# Mutating a minibinder against an Actinomadura SET domain protein

An aspartate lies in a surface loop of the SET domain-containing protein from Actinomadura, close to a proline and several phenylalanines. A 64-residue helical minibinder was modeled against this mix of charge and hydrophobic surface.

Target sequence, possibly one domain of the protein: MREGPSWTGRTRSIGVDMSINGEFLKVTEGRPGGSGIVTSRDFAPGETIMEVTADVELADPSRFTLQVGIGRHIDAGDIRYLNHSCAPNAYFAAADARLVAVRAISAGDEVSIFYPASEWDMAAPFLCECGAGSCVEFVTGARFLQPEVLARYRVNEHVLALAGAEDGAGAEDGGKLPASGDQ

Starting binder: MNSQNYYQKGLSEEYLIKKLRKLIRRIKRAGGNNKKLIQMRERIIEFVAMILDISVEEVIEKVR

Predicted starting complex, target first:
Amino acid sequence: MREGPSWTGRTRSIGVDMSINGEFLKVTEGRPGGSGIVTSRDFAPGETIMEVTADVELADPSRFTLQVGIGRHIDAGDIRYLNHSCAPNAYFAAADARLVAVRAISAGDEVSIFYPASEWDMAAPFLCECGAGSCVEFVTGARFLQPEVLARYRVNEHVLALAGAEDGAGAEDGGKLPASGDQ
Amino acid sequence: MNSQNYYQKGLSEEYLIKKLRKLIRRIKRAGGNNKKLIQMRERIIEFVAMILDISVEEVIEKVR
């Protein structure tokens, strides 16, 4: 049997506005919060925002990589500008190589994901200042979040697998994996 | 994964140490024996040490 889902991304074409592979997405710079990705159109919940393609796959994470599996990370060029939110509007579905809206997104909005939904142990943790009551504050990866925090989010299978393996090493009765929380 | 956002937000040592103290108090209230909470505390101490370019021991002293 083959190992779990393999990443299916492809090399993308370079676009005029910072070369991300979604026609309606644009990298912005010079804003008070730094760089980000904004959309020029609306997206409905569940809609694919873009397909994600990789330039290179790596065994170890860096500040520019996106985790796509156990021990598997990609450098996907301009996706590095995709910012974190503790109340995200998008989800990176690693198994499908797609960025998907998890709630309505309006033209002009910044697209954001919850980094621990794909990142197990981040190479470059940071302090989130979003101020939401649900803010996790220190964003270090899923490894360091309580199960009930992860349960608030749609989370990739490789994160759930890593969490299960770590809980099994330290505890019994690991049958209580978080159900997919559609937020 | 734009790390420039974090270094260029002007986070002061005083602010980071205050946030870390707050976290440590929350962890104590939630139960000091929880392995995952202990792991989280240790990882965040490492992060703060990295950001401030000081040792883990110095961070621990500052949050005392």
């Amino acid at each position: 049997m083959r190992e779990g889902p393999s990443w299916t991304g492809r090399t993308r074409s370079i676009g005029v506005d910072m070369s991300i592979n979604g026609e309606f997405l644009k990298v912005t710079e010079g804003r008070p919060g730094g760089s980000g990705i904004v959309t020029s159109r609306d997206f409905a919940p569940g809609e694919t925002i873009m397909e994600v393609t990789a330039d290179v796959e790596l065994a170890d994470p860096s500040r520019f990589t996106l985790q796509v599996g156990i021990g598997r990370h990609i450098d996907a060029g301009d996706i590095r500008y995709l910012n974190h939110s503790c109340a995200p509007n998008a989800y990176f579905a690693a198994a499908d190589a797609r960025l998907v809206a998890v709630r309505a997104i309006s033209a002009g909005d910044e697209v954001s994901i919850f980094y621990p939904a794909s990142e197990w142990d981040m190479a470059a943790p940071f302090l989130c200042e979003c101020g939401a009551g649900s803010c996790v504050e220190f964003v270090t990866g899923a490894r360091f979040l309580q199960p009930e925090v992860l349960a608030r989010y749609r989370v990739n299978e490789h994160v759930l697998a890593l969490a299960g393996a770590e809980d099994g090493a330290g505890a019994e009765d690991g049958g209580k994996l978080p159900a997919s929380g559609d937020q | 994964m734009n790390s420039q956002n974090y270094y260029q937000k002007g986070l002061s040592e005083e602010y980071l140490i205050k946030k870390l103290r707050k976290l440590i108090r929350r962890i104590k209230r939630a139960g000091g024996n929880n392995k995952k909470l202990i792991q989280m505390r240790e990882r965040i101490i490492e992060f703060v040490a990295m950001i401030l370019d000081i040792s883990v021991e110095e961070v621990i002293e500052k949050v005392r």

All structures were computed, and every statement about binding is a prediction drawn from a modeled interface, with nothing measured. Each step mutated the binder and was compared with the running best, initially the starting design.

## Step 1: M1Q and Y6I

M1, at the binder's N-terminus, rested on target Y115, while Y6 in helix 1 had no steady contact. With both mutated, predicted binding was essentially unchanged. Q1 still touched Y115 and hydrogen-bonded to target R80, Y115 and E119, and I6 met target R63. These additions brought no net benefit, and the starting design stayed.

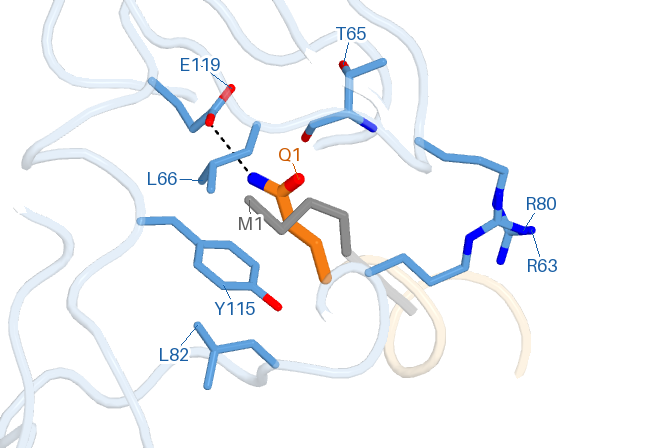
M1Q near target R80, Y115 and E119, with the old side chain gray, the new one orange and target residues blue. The close-ups each come from a single predicted structure, whose polar contacts are dashed; some don't hold up in repeat predictions, and the text doesn't count them.

## Step 2: R29A

R29 in helix 2 had no lasting contact with the target. Alanine left computed binding about level and was not kept. It made no contact either, suggesting a position outside the interface, although binder R26 lost its salt bridge to target E137.

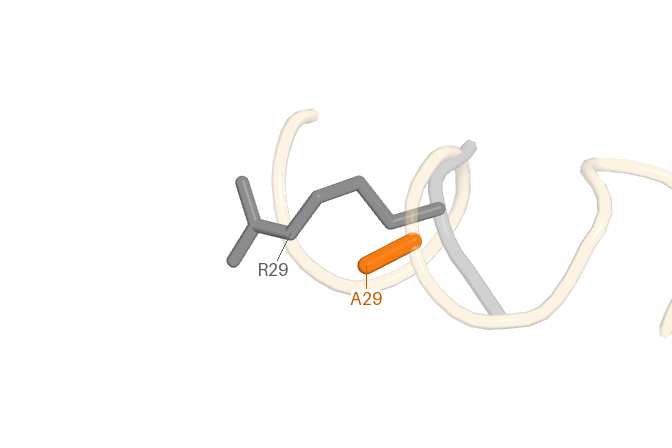
R29A, with no target residue close enough to be drawn.

## Step 3: L37T and R43Y

In helix 3, L37 touched target Q146. R43 formed a salt bridge with target D121, hydrogen-bonded to the M122 backbone and lay against P125, T140 and F144. The pair produced no clear predicted gain or loss and was set aside. In a shifted pose, T37 hydrogen-bonded to Q146, and Y43 added F138 to its packing partners. These contacts may have offset the missing salt bridge.

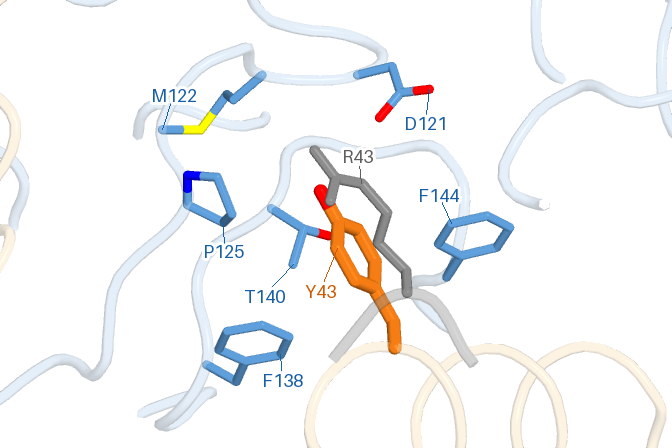
R43Y beside target D121, P125, F138 and F144.

## Step 4: R43K

Lysine alone replaced R43, the partner of target D121. Predicted binding improved, and this became the running best. K43 kept the same contacts, while binder K36 gained target F144 and I44 gained T140; a few others lapsed. The slimmer cation may have let helix 3 settle better, though the contacts do not establish this.

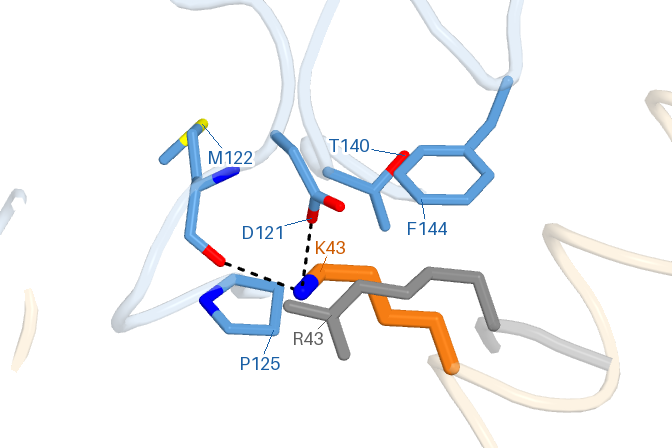
R43K beside target D121, M122, T140 and F144.

## Step 5: K43E and F47I

K43 paired with target D121, and F47, one helical turn along, lay against target P125 and F126. Computed binding fell sharply, and the variant was dropped. No reliable pose emerged. Repulsion between glutamate and D121 was a plausible cause, but the lost aromatic ring could also have contributed.

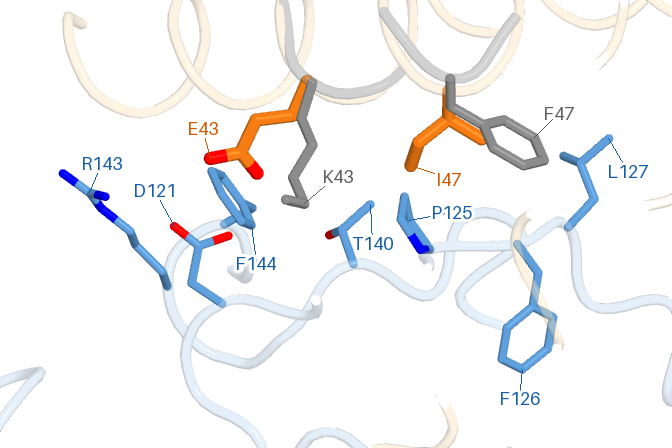
K43E and F47I laid onto the earlier pose, near target D121, P125 and F126.

## Step 6: K43Q

This mutation removed the charge facing target D121 while leaving F47 intact. The result was a large predicted loss, so K43 stayed. The binder could not be placed with confidence. Glutamine probably supplied neither lysine's salt bridge nor the broad packing surface that tyrosine had offered.

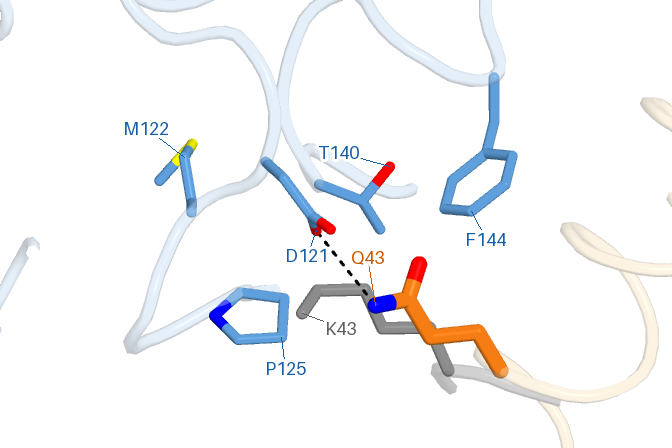
K43Q near target D121, M122 and F144.

## Step 7: Q8G and F47M

Q8 in helix 1 touched target F126 and hydrogen-bonded to the L127 backbone, while F47 covered P125 and F126. Predicted binding was reduced, and neither mutation was retained. The pose moved, G8 lost contact and M47 only grazed P125. Both mutations stripped packing from the same target loop, and glycine may also have loosened the helix.

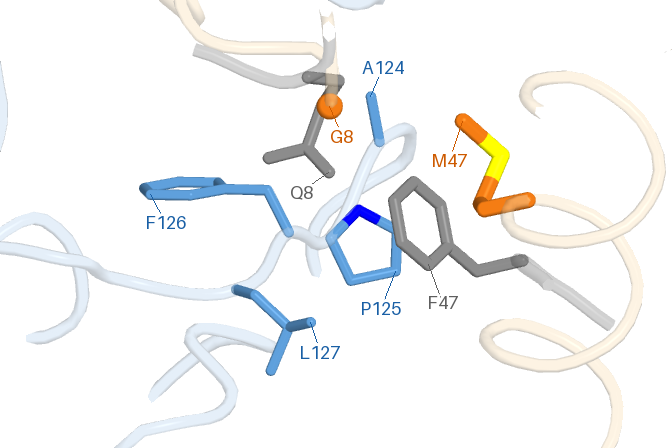
F47M and Q8G near target P125, F126 and L127.

## Step 8: Q8E

Q8, which contacted target F126 and L127, was next mutated alone. Computed binding held about steady, as did the running best. E8 made no persistent contact, but the binder shifted and its N2, N5 and Y6 found new ones. Helix 1 apparently had more than one workable arrangement.

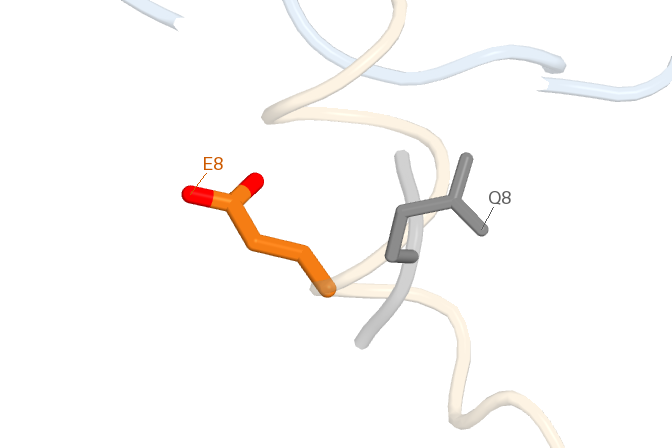
Q8E, with the old binder laid onto the new pose and no target residue near enough to draw.

## Step 9: K22L and F47Q

K22 in helix 2 formed a salt bridge with target E137, and F47 lay on P125 and F126. The combination was computed to be unfavorable and was discarded. In an altered pose, L22 lost contact and binder R26 paired with E137 instead. Q47 touched P125 and hydrogen-bonded to its backbone but missed F126. A polar amide probably replaced the ring poorly, though the two effects were not separated.

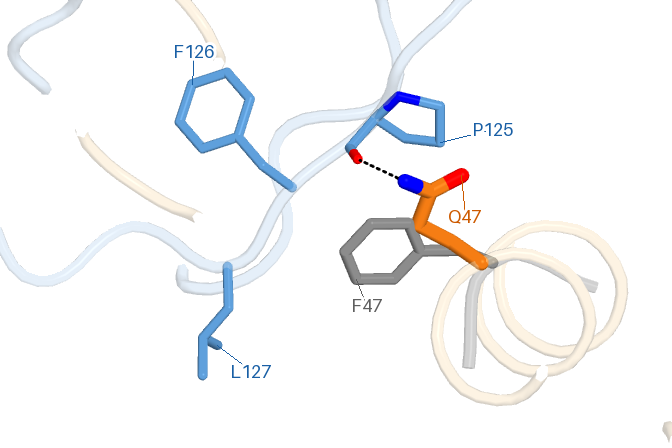
F47Q beside target P125, F126 and L127.

## Step 10: L16Y and K36L

L16 in helix 2 only brushed target L127. K36 in helix 3 formed salt bridges with target E166 and D167, hydrogen-bonded to the R143 backbone and touched F144 and Q146. Computed binding went down, leaving the running best in place. The binder shifted, with Y16 against L127 and L36 against R143 and F144. This packing may not have repaid the loss of lysine's polar bonds.

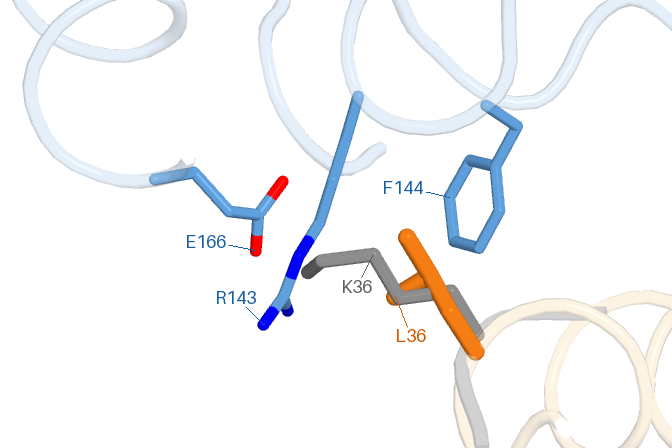
K36L near target R143, F144 and E166, with the old binder laid onto the new pose.

## Step 11: S3T and I44M

S3 in helix 1 hydrogen-bonded to target N83, and I44 in helix 3 rested on F138 and T140. Together the mutations gave a predicted gain, and both were carried forward. T3 had no steady contact, M44 kept isoleucine's partners, and binder K22 gained packing against target E137. Flexible methionine might have fitted better, but the contacts did not explain the gain or assign it to either mutation.

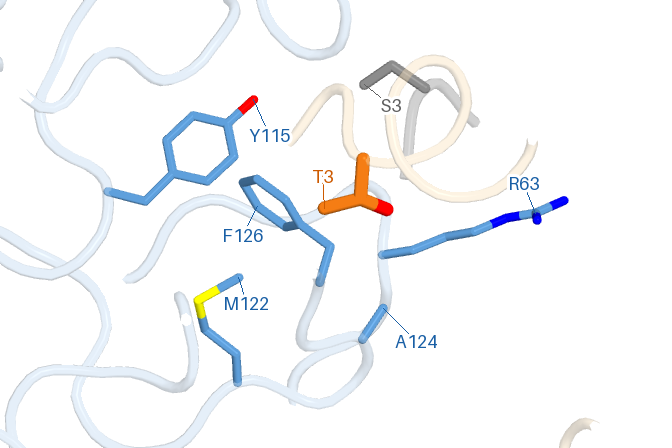
S3T near target R63, Y115 and F126, with the old binder laid onto the new pose.

## Step 12: K43F and M44D

K43 paired with target D121, and neighboring M44 lay on F138 and T140. Predicted binding was greatly reduced, and the pair was rejected. The model found no dependable pose. Losing the salt bridge and pressing a carboxylate against a phenylalanine could each have been costly. Since tyrosine had been tolerated at 43, the ring could not simply be blamed.

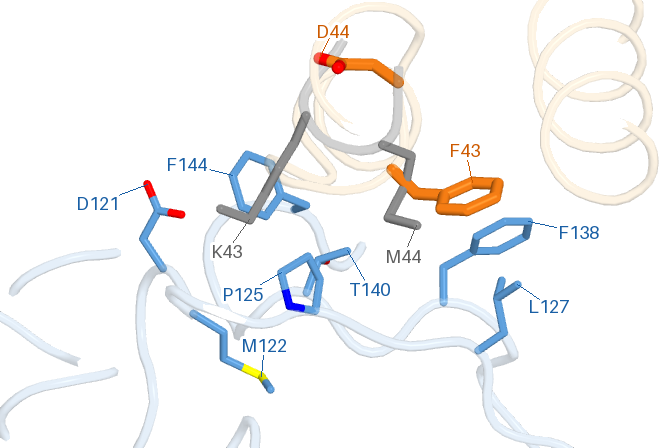
K43F and M44D laid onto the earlier pose, near target D121, F138 and T140.

## Step 13: N2P

N2, at the start of helix 1, made only glancing contact with target R63, R80 and Y115. With proline, computed binding went up, giving a new running best. P2 nestled against target R63 and F64. Proline suits the first turn of a helix, and it may have stiffened the terminus while adding nonpolar contact.

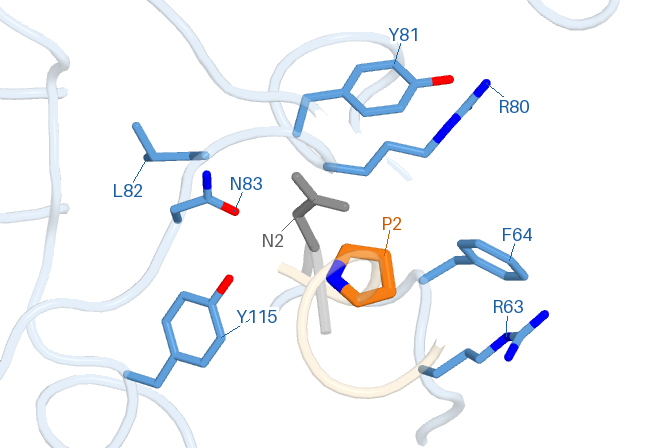
N2P beside target R63, F64 and R80.

## Step 14: N5F

N5 in helix 1 hydrogen-bonded to the backbone of target A124 and touched A124 and F126. Phenylalanine brought a predicted loss and was not adopted. F5 lay against R63 and A124, while binder F47 lost target L127 and F138. The ring could not make asparagine's hydrogen bond, and its bulk may have disturbed nearby packing.

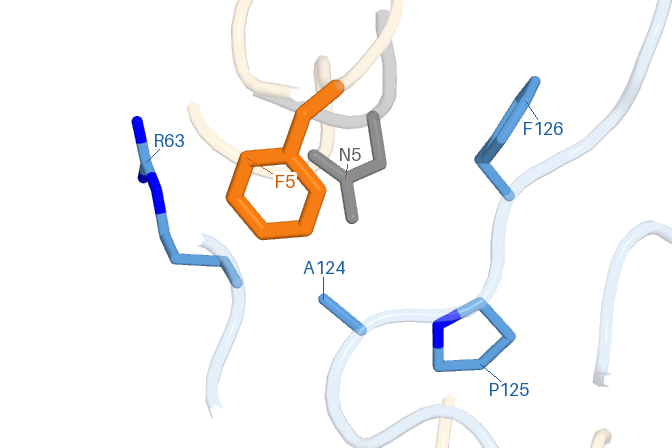
N5F near target R63, A124 and F126.

## Step 15: Y6E

Y6 made only slight contact with target R63. Glutamate left predicted binding much as it was, and tyrosine stayed. E6 likewise just skimmed R63, with no salt bridge. Opposite charges evidently offered little at this marginal position.

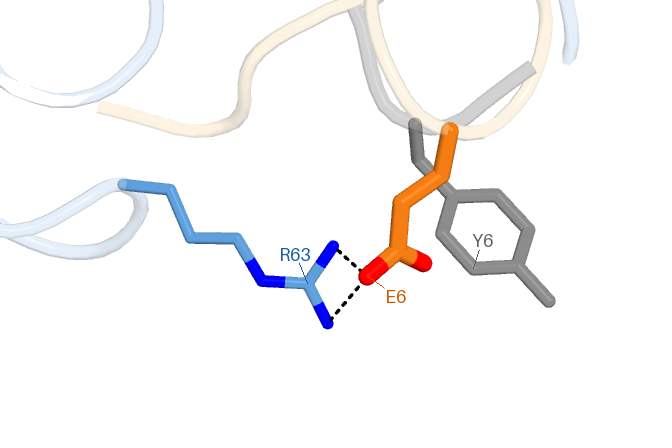
Y6E near target R63.

## Step 16: F47G

By now F47 spanned target P125, F126, L127 and F138. Removing its side chain was computed to be unfavorable, so it was retained. G47 scarcely reached P125, the pose shifted, and binder M1 lost target L66 and Y115. This single mutation supported a packing role for the ring, although glycine's low helix propensity may also have mattered.

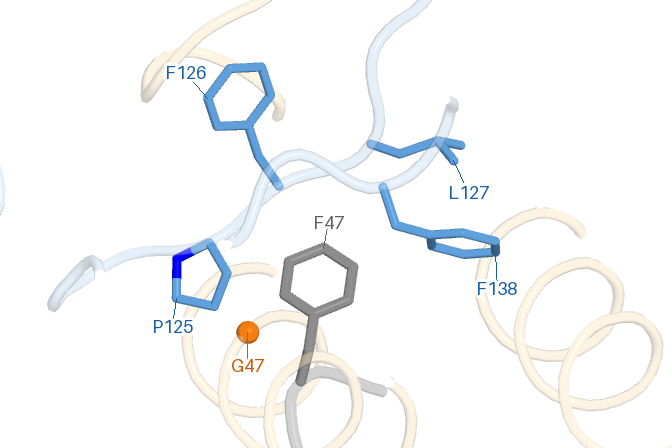
F47G near target P125, F126, L127 and F138.

## Step 17: M1H

M1 touched target L66, Y115 and E119, and its backbone hydrogen-bonded to R80 and Y115. Predicted binding was roughly unchanged, and histidine was not kept. H1 made only faint contact with target Y81. Despite its many partners, methionine apparently contributed little that was indispensable.

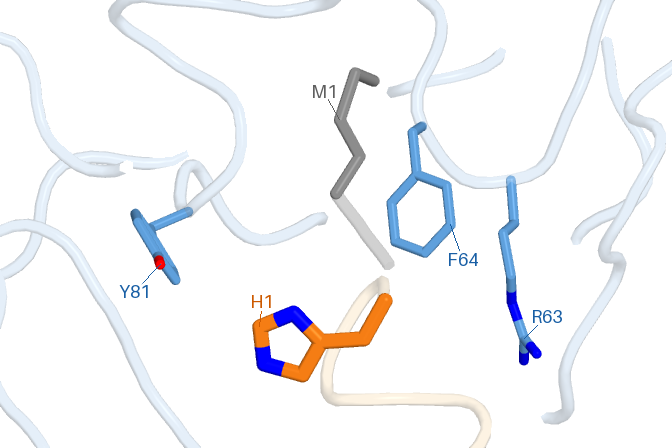
M1H near target R63, F64 and Y81, with the old binder laid onto the new pose.

## Step 18: N5Y and Q8S

N5 and Q8 hydrogen-bonded to the target backbone at A124 and L127, respectively, and both touched F126. Computed binding declined, and the running best stood. Y5 lay on target G33 and G34, S8 had no steady contact, and binder F47 again lost L127 and F138. The resemblance to N5F suggested that the ring at 5 contributed, though Q8S was not tested alone.

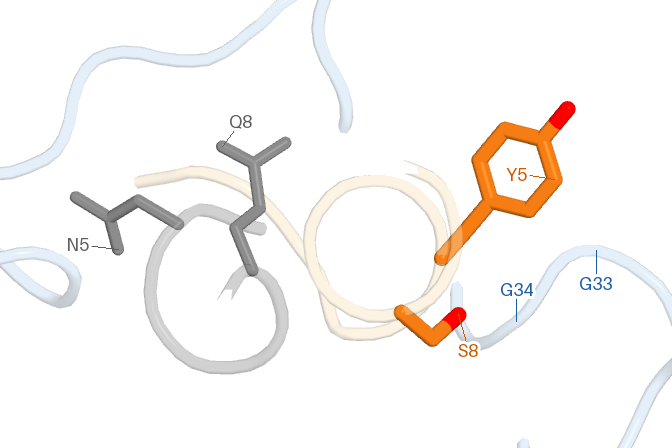
N5Y and Q8S near target G33 and G34, with the old binder laid onto the new pose.

## The overall best

The design from step 13 carried N2P, S3T, R43K and I44M. Its interface was modeled with confidence, and its predicted binding was greatly improved over the start.

Final binder: MPTQNYYQKGLSEEYLIKKLRKLIRRIKRAGGNNKKLIQMREKMIEFVAMILDISVEEVIEKVR

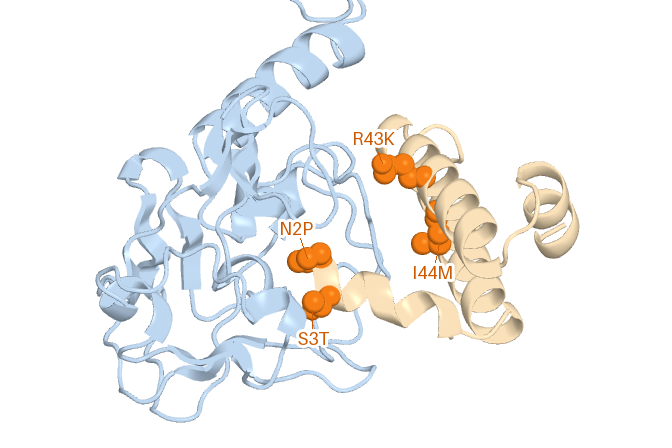
The final complex, with the target pale blue, the binder pale orange and side chains that differ from the start as orange spheres.

## What this target wants

The predictions favored a helix 3 that met both the charge and the hydrophobic surface of the site. At binder position 43, lysine did best, pairing with target D121 while lying against F138, T140 and F144. Arginine was workable, as was tyrosine alongside L37T, but glutamine was strongly disfavored. Position 47 favored phenylalanine over target P125, F126, L127 and F138, since every variant replacing it lost predicted binding. Paired mutations gave weaker support for a nonpolar residue such as methionine at 44 and for lysine at 36, near target E166 and D167.

In helix 1, the predictions favored proline at 2, against target R63 and F64, and a small hydrogen-bonding asparagine at 5, beside A124. Positions 1, 6, 8 and 29 tolerated the substitutions Q or H, I or E, E, and A, respectively, with no predicted gain. The models argued against an aromatic ring at 5 and against removing the ring at 47 and, less certainly, against acidic side chains at 43 or 44.